Client: The target is a bacterial transcriptional repressor.

Target sequence: MRNRSKRSKQRDSIQAFLASRHDHPTAETVYLNIREQIPNISLATVYRNLSLLSEQGEIRKISIGQGPDRFDGNTEPHSHFICRECGTIIDLAAEPALPVTDMDGHPFDGKIDEHVTCYYGLCPTCLKKTLPTGNIL

Starting minibinder sequence: SEEIEERIDDQIDKETEEYFKENNLEELLLHPEPGESEKEHYRMKKKFYEAMGPALREIEREVRERLASQ

Folding the sequences together gives this model.
């Protein structure tokens, strides 16, 4: 039996779009692309669905400090690099699991439910722009 | 019930769209102002998204409270 609501169809389309990409789009980018499939969808509805999917753990919301949030359909463990100059986000492999110790070097005895690793700096392209001419590469 | 939840969702969508319209958010978020750099527009969008979160949660809370009492 198919009792899918209009909202389930919209949410499924947004989730599928994010699952097919690795470029970490903004809500506006998601909206502009979903409109090709669902012409009457509003930006408000897209944003609401993105928030709901994030709260449910079906996608990740990436907060980058100096701009709108980005969205990642990949919920498997991995890390992000964020370029301060151009705002690009690059997926990085998850760090190897290591024992967690407190500041005194003792093993941490708590239960760790998750950790998040983000790196900030200049991506390779922006970094090249800061190097002296003629001795790059 | 499923019928009540659908009416709640419809009303939340309506009031959320009214919020976007009243604040001109679609235009502001999609179209940089003339002379606005990409970096300036990017930072402006963050301020709007920070205000939107609490506003949308309040809309949802008020709608659910109002319709659940009927």
């Amino acid at each position: 039996m198919r009792n899918r609501s209009k909202r389930s169809k919209q949410r499924d389309s947004i989730q599928a779009f994010l699952a097919s990409r690795h470029d970490h789009p903004t809500a506006e980018t998601v909206y502009l692309n979903i409109r090709e499939q669902i012409p009457n969808i509003s930006l408000a509805t897209v944003y609401r669905n993105l928030s709901l999917l994030s709260e449910q753990g079906e996608i990740r919301k990436i907060s980058i400090g100096q701009g709108p949030d980005r969205f990642d359909g990949n919920t498997e463990p991995h890390s992000h690099f964020i370029c301060r100059e151009c705002g690009t986000i690059i997926d990085l492999a998850a760090e190897p699991a290591l024992p967690v110790t407190d500041m005194d070097g003792h093993p941490f005895d708590g239960k760790i439910d998750e950790h998040v690793t983000c790196y900030y700096g200049l991506c390779p392209t922006c970094l090249k722009k800061t190097l002296p001419t003629g001795n790059i590469l | 019930s499923e019928e009540i939840e659908e009416r709640i969702d419809d009303q939340i969508d309506k009031e959320t769209e009214e919020y976007f319209k009243e604040n001109n958010l679609e235009e502001l978020l999609l179209h940089p102002e003339p002379g606005e750099s990409e970096k300036e527009h990017y930072r402006m969008k963050k301020k709007f998204y920070e205000a939107m979160g609490p506003a949308l949660r309040e809309i949802e809370r008020e709608v659910r409270e109002r319709l659940a009492s009927q």

Consultant: Every structure and binding effect discussed here is predicted by computation, not measured.

Client: What does Tyr49Arg do to the binder?

Consultant: Tyr49, in helix 3, hydrogen-bonds to target Glu28 and lies against that residue, Tyr47 and Pro68. With arginine, predicted binding is weaker. The new side chain forms a salt bridge with Glu28 and still meets Pro68, but leaves Tyr47, and binder Lys45 loses its own bridge to Glu28. The new charge pair probably just replaces an existing one, at the cost of the ring's packing.

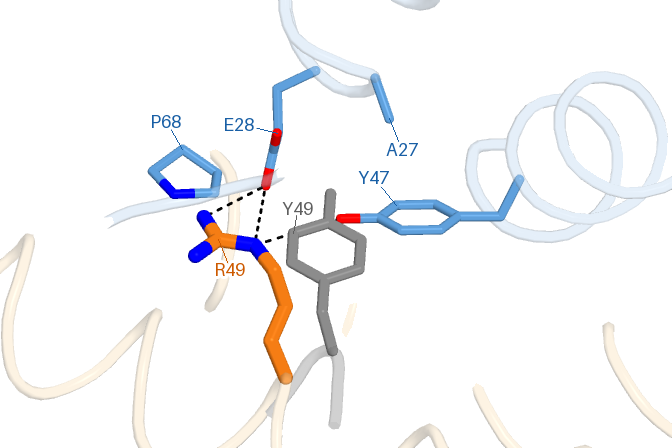
Tyr49Arg near target Ala27, Glu28, Tyr47 and Pro68, with the old side chain gray, the new one orange and target residues blue. Here and below, any dashes link polar atoms that lie close in one sampled model; the description keeps to bonds found in a majority of the models.

Client: What about Met52Gly?

Consultant: Met52, also in helix 3, rests against target Tyr47. This variant is predicted to bind more weakly, and it has no reliable placement on the target. Glycine removes the side chain and tends to loosen helices, either of which could be responsible.

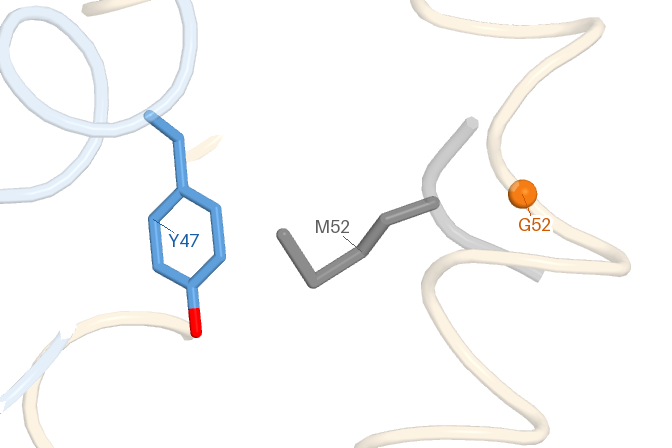
Met52Gly beside target Tyr47.

Client: And Leu56Arg?

Consultant: Leu56 sits a turn further along and also touches target Tyr47. Predicted binding is far weaker. The docking is too uncertain to describe new contacts, but a long, charged side chain may fit poorly on this hydrophobic face of the helix.

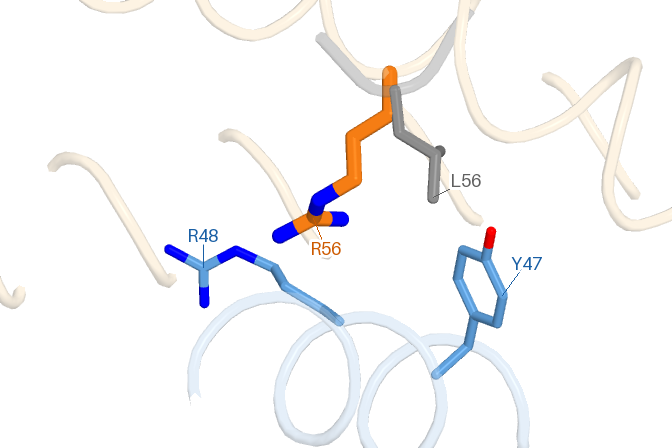
Leu56Arg laid onto the earlier design's pose, with target Tyr47 and Arg48.

Client: How does Met52Val fare?

Consultant: It swaps the flexible methionine against target Tyr47 for a short, branched residue. The prediction is much weaker binding, with no trustworthy pose. Being hydrophobic is apparently not enough here: valine has less reach and is less comfortable in a helix.

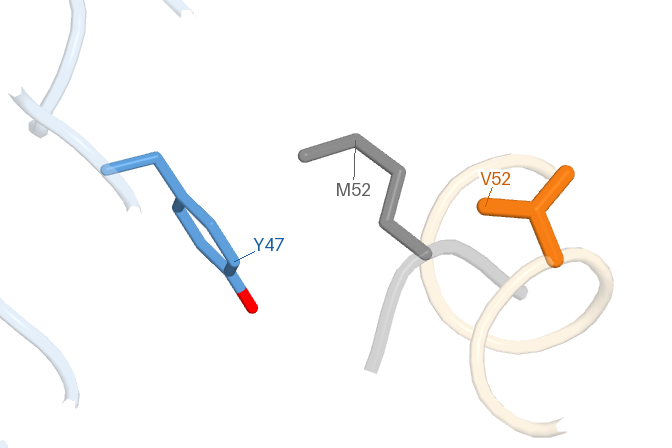
Met52Val beside target Tyr47.

Client: What happens with Tyr42Asn/Lys46Ile?

Consultant: Both helix 3 residues face a target loop, Tyr42 touching its Ile64, Gly67 and Pro68, and Lys46 its Gly65, Gln66 and Gly67. Predicted binding is about the same, though the binder docks differently. Asn42 hydrogen-bonds to target Glu28 and touches Leu43, while Ile46 nestles among target Ala27, Glu28, Leu43 and Tyr47. One set of contacts seems to be traded for a comparable one, and neither change is kept.

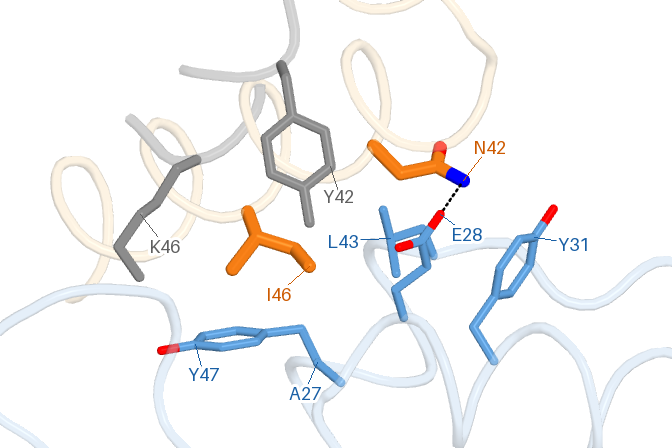
Tyr42Asn/Lys46Ile with the old binder laid onto the new pose, near target Ala27, Glu28, Tyr31, Leu43 and Tyr47.

Client: And Thr16Phe/Phe20Gln/Arg43Lys?

Consultant: In helix 1, Thr16 grazes target Ala44, and Phe20 covers target Leu43 and Ala44. Arg43, in helix 3, brushes target Gln66. There is little difference in predicted binding. Phe16 now rests on Ala44, while Gln20 and Lys43 find no lasting partner. The pose shifts, and binder Asp10 and Asp13 lose their salt bridges to target Arg7 as binder Glu2 gains one. The added ring may compensate for the one removed.

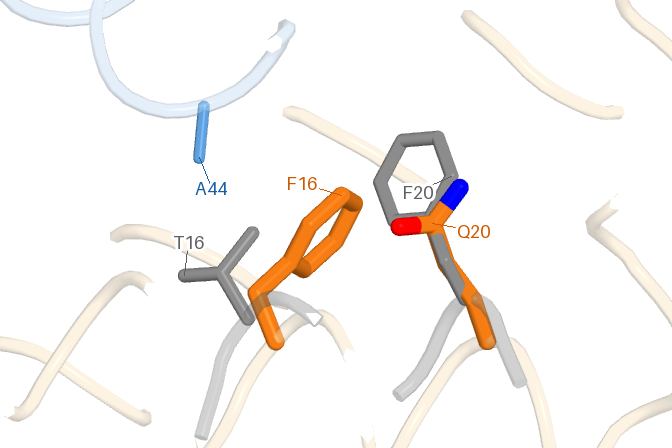
Thr16Phe/Phe20Gln near target Ala44, with the old binder laid onto the new pose.

Client: What about Leu30Glu/Lys45Ala/Tyr49Gln?

Consultant: Leu30, in helix 2, contacts target Glu28, Tyr31 and Leu32. Lys45 and Tyr49 both engage target Glu28 and Pro68, and the tyrosine also meets Tyr47. Predicted binding holds roughly level, so the starting design remains the parent sequence. In a shifted pose, Glu30 makes no stable contact, Ala45 touches target Thr26 and Pro68, and Gln49 hydrogen-bonds to the backbone of target Asp69. That rearrangement may offset the losses.

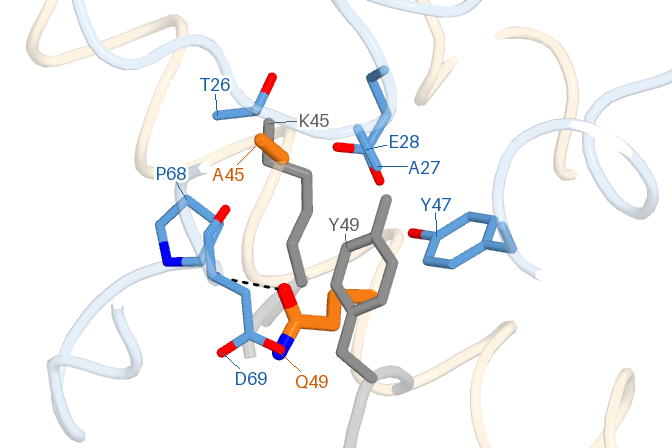
Lys45Ala/Tyr49Gln with target Thr26, Ala27, Glu28, Tyr47, Pro68 and Asp69.

Client: What does Tyr42Arg do alone?

Consultant: It replaces the ring lying against target Ile64, Gly67 and Pro68. Predicted binding is stronger, and this variant becomes the parent sequence. Arg42 retains only the Pro68 contact, while elsewhere binder Asp10 gains a hydrogen bond to target Asn3 and binder Leu29 leaves target Glu28. The gain belongs to this one change, but the contacts do not readily explain it.

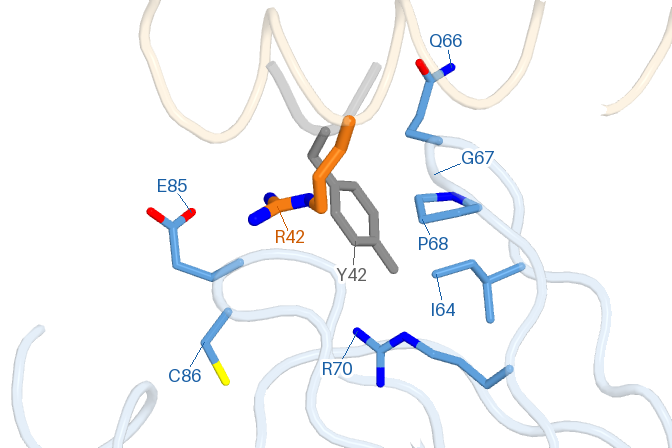
Tyr42Arg with target Ile64, Gln66, Gly67, Pro68, Arg70, Glu85 and Cys86.

Client: And Glu33Leu/Arg57Lys/Ala68Leu on that background?

Consultant: Glu33 is in a binder loop, Arg57 and Ala68 are in helix 3, and none consistently reaches the target. The variant is predicted to bind more strongly, so all three changes carry forward. Lys57 forms a salt bridge with target Glu55, while both leucines stay off the interface. The bridge is a plausible cause, although its contribution cannot be separated from theirs.

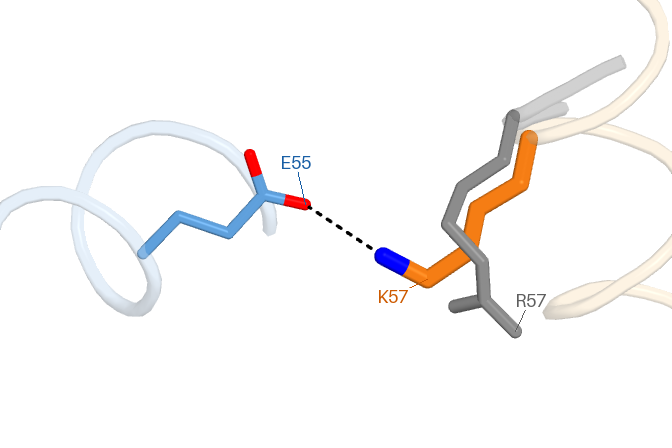
Arg57Lys beside target Glu55.

Client: What about Leu67Ile?

Consultant: Leu67 lies near the end of helix 3, without a regular target partner. Predicted binding is essentially unchanged. Isoleucine has no partner either, which probably explains why the swap matters so little.

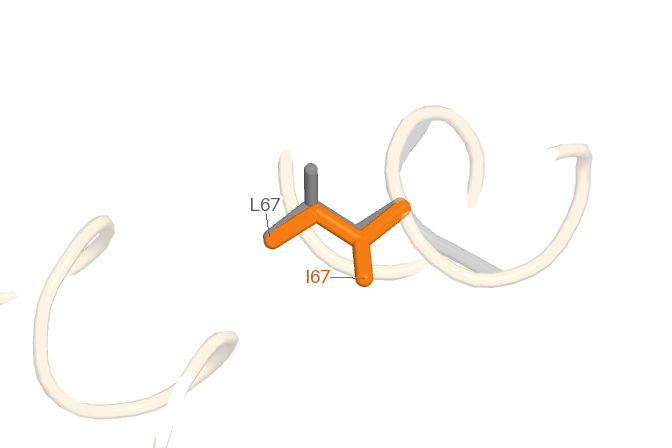
Leu67Ile, with no target residue close enough to draw.

Client: How does Tyr49Val/Lys57Arg compare?

Consultant: Tyr49 spans target Glu28, Tyr47 and Pro68, and Lys57 pairs with target Glu55. Binding comes out far weaker in the prediction. Val49 only skims target Tyr47 and Asp69, and Arg57 hardly meets Glu55. Valine is probably too short to stand in for the ring, but the lost salt bridge may also contribute.

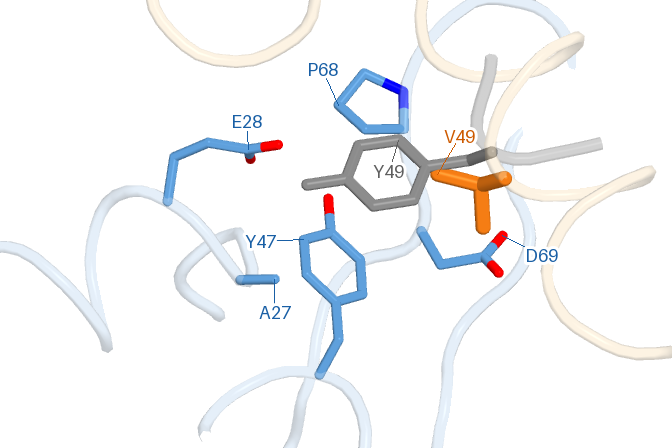
Tyr49Val with target Ala27, Glu28, Tyr47, Pro68 and Asp69.

Client: And Glu5Gln/Phe20Asp?

Consultant: Glu5, in helix 1, has no persistent target contact, while Phe20 lies over target Leu43 and Ala44. The pair gives stronger predicted binding and joins the parent sequence. Gln5 remains uninvolved, but Asp20 sits against target Ser42 and Ala44 and hydrogen-bonds to the backbone of Leu43 and Ala44. Those two residues begin a target helix, where exposed backbone NH groups welcome a small, negatively charged side chain. Such helix capping is a likely reason, though the changes are not tested apart. Binder Thr16 also settles onto Ala44, while binder Leu56 leaves target Tyr47.

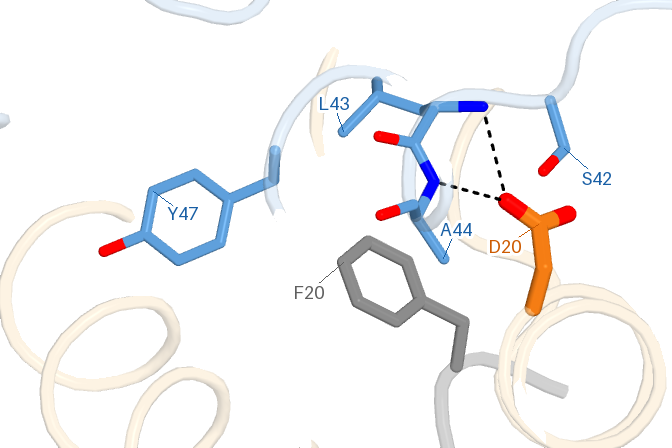
Phe20Asp with target Ser42, Leu43, Ala44 and Tyr47.

Client: What does Leu67Ile do in this parent sequence?

Consultant: Leu67 is still outside the interface, and again predicted binding scarcely moves. Isoleucine picks up no contact, so leucine stays.

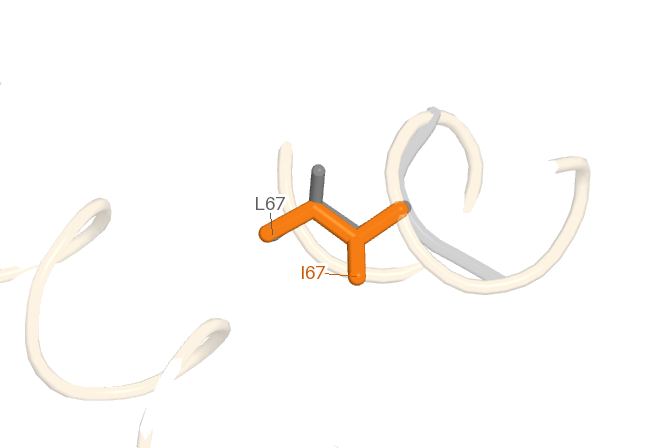
Leu67Ile, with no target residue within drawing range.

Client: What about Asp9Gln/Asp13Trp/Tyr49Ile?

Consultant: Both helix 1 aspartates touch target Arg7, Asp13 through a salt bridge. Tyr49 here contacts target Ala27, Glu28, Tyr47 and Pro68. Modelled binding is weaker. Trp13 spreads over target Arg7, Thr45, Arg48, Asn49 and Leu52, but Gln9 disengages and Ile49 only brushes Glu28 and Pro68. The bridges from binder Glu2 and Glu6 to target Arg4 and Arg7 also disappear. Broad tryptophan packing seemingly cannot repay the lost charge pairs and tyrosine contacts.

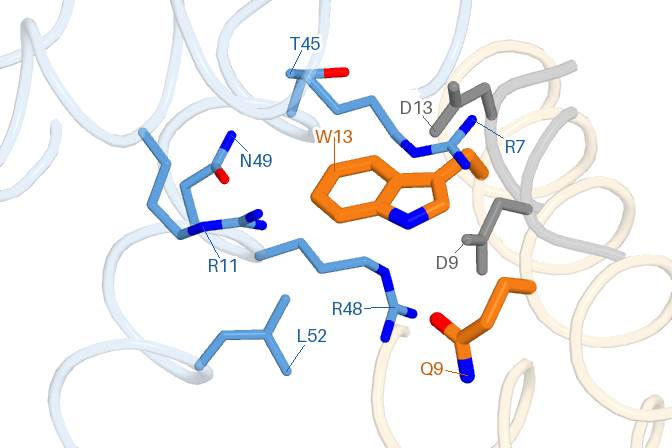
Asp9Gln/Asp13Trp with target Arg7, Arg11, Thr45, Arg48, Asn49 and Leu52.

Client: And Asp9Glu/Asp20Gln/Gly53Pro?

Consultant: Asp9 leans on target Arg7, Asp20 caps the target helix, and Gly53, in helix 3, just reaches target Tyr47. Together the changes make predicted binding much weaker. Glu9 adds a salt bridge to target Arg48 and Pro53 meets Tyr47, but Gln20 keeps the backbone bond to target Ala44 without the one to Leu43. A poorer cap could be to blame, as could proline straining helix 3.

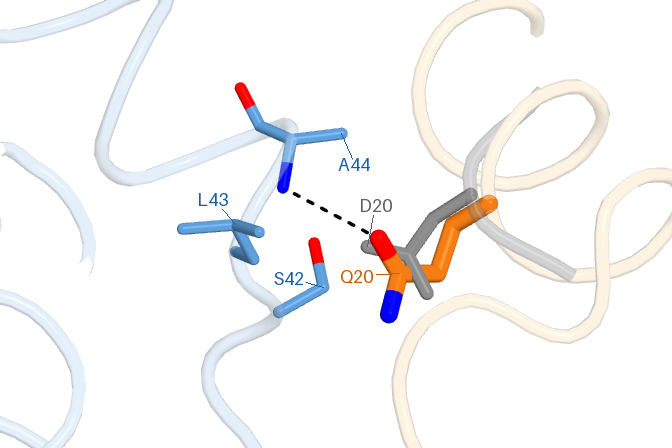
Asp20Gln with target Ser42, Leu43 and Ala44.

Client: What happens with Asp20Ile/Leu30Asn?

Consultant: Asp20 holds the backbone of target Leu43 and Ala44, and Leu30 lies against target Glu28, Tyr31 and Leu32. Far weaker binding is predicted, and no dependable arrangement of the complex emerges. Isoleucine's side chain cannot accept hydrogen bonds and asparagine offers little hydrophobic surface, so two anchors may be lost at once.

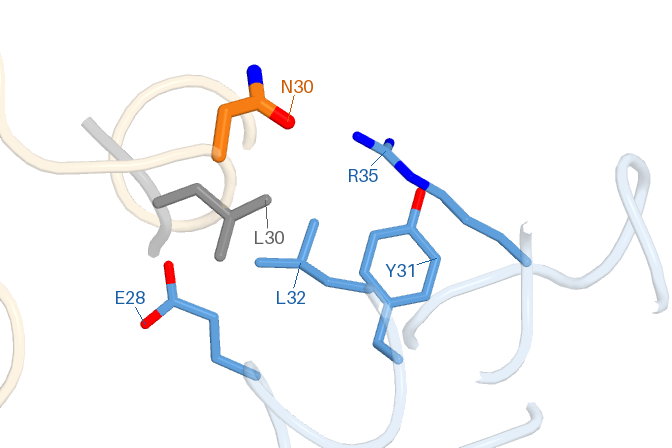
Leu30Asn with target Glu28, Tyr31, Leu32 and Arg35.

Client: How about Glu6Leu/Glu26Pro?

Consultant: Glu6, in helix 1, bonds to the backbone of target Arg4 and pairs with Arg7. Glu26, in helix 2, hydrogen-bonds to target Tyr31 and pairs with Arg35. Predicted binding is comparable to that of the parent sequence, which stays. Leu6 falls out of contact, while Pro26 rests against target Tyr31 and Leu43. Binder Leu25 and Tyr49 also reach Leu43, so added packing may balance the missing polar interactions.

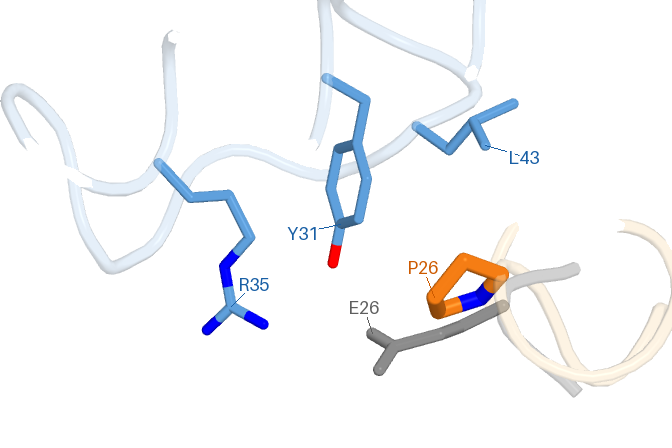
Glu26Pro with target Tyr31, Arg35 and Leu43.

Client: And Leu25Phe?

Consultant: Leu25, in helix 2, touches target Ala44. The change leaves predicted binding about where it is. Phe25 merely grazes target Leu43, suggesting that the larger ring finds little extra surface to use.

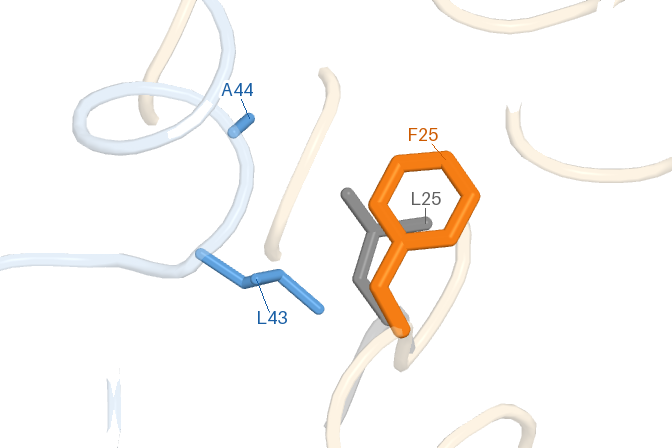
Leu25Phe with target Leu43 and Ala44.

Client: What about Glu6Asn/Asp20Trp/Met52Leu?

Consultant: Glu6 engages target Arg4 and Arg7, Asp20 caps the target helix, and Met52 meets target Tyr47. This combination has weaker predicted binding. Asn6 hydrogen-bonds to Arg7 and Leu52 keeps the Tyr47 contact. Trp20 covers target Leu43, Ala44 and Tyr47 without bonding to the backbone, and binder Thr16 and Leu25 come away from Ala44. Replacing the cap with bulk is a plausible cause, though the other changes may share in it.

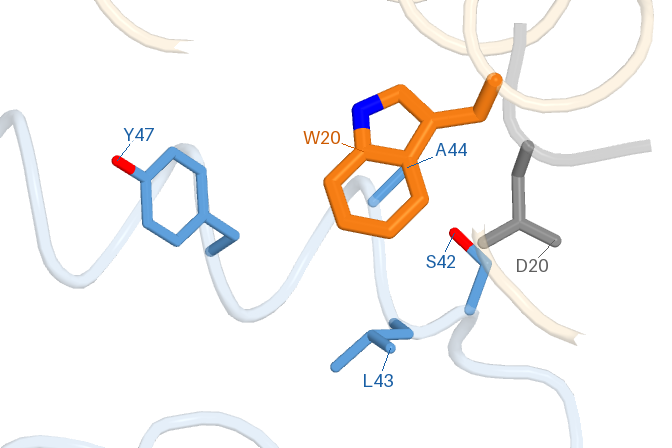
Asp20Trp with target Ser42, Leu43, Ala44 and Tyr47.

Client: Which variant ranks highest overall?

Consultant: The one carrying Glu5Gln/Phe20Asp/Glu33Leu/Tyr42Arg/Arg57Lys/Ala68Leu. Its predicted binding is far stronger than the starting design's, and its interface is modelled with confidence.

Its sequence is: SEEIQERIDDQIDKETEEYDKENNLEELLLHPLPGESEKEHRRMKKKFYEAMGPALKEIEREVRERLLSQ

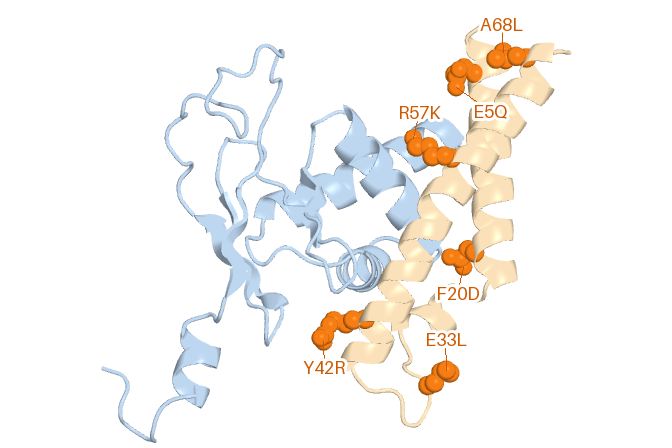
The whole final complex, with the target pale blue, the binder pale orange and side chains that differ from the start as orange spheres.

Client: So what does this target want from a binder?

Consultant: The predictions favor an acidic helix 1, with binder Glu2, Glu6, Asp10 and Asp13 pairing with target Arg4 or Arg7, and binder Glu17 hydrogen-bonding to target Ser42 and Thr45. At binder position 20 they favor aspartate, which can cap the target helix at Leu43 and Ala44. Every variant replacing that aspartate has weaker predicted binding, though each carries other changes too.

In helix 3, they favor Tyr49 spanning target Glu28, Tyr47 and Pro68, with hydrophobic, helix-friendly side chains at 52 and 56 against target Tyr47 and Arg48. Arginine is preferred to tyrosine at binder position 42, for unclear reasons, and lysine at 57 offers a salt bridge to target Glu55. In helix 2, Leu30 supplies packing against target Tyr31 and Leu32, although one repositioned variant manages without it. Binder positions 25 and 67 tolerate the hydrophobic swaps tried, and Glu6 and Glu26 can be replaced together when new packing appears.

The predictions argue against glycine or valine at binder position 52 and arginine at 49 or 56. Less directly, they discourage valine or isoleucine at 49 and proline at 53. Glutamine at 49 is tolerated in combination with other changes and a shifted pose. Extra bulk brings no predicted gain in these variants, so the better guide is to match each side chain's reach, charge and hydrogen bonding to the patch it faces.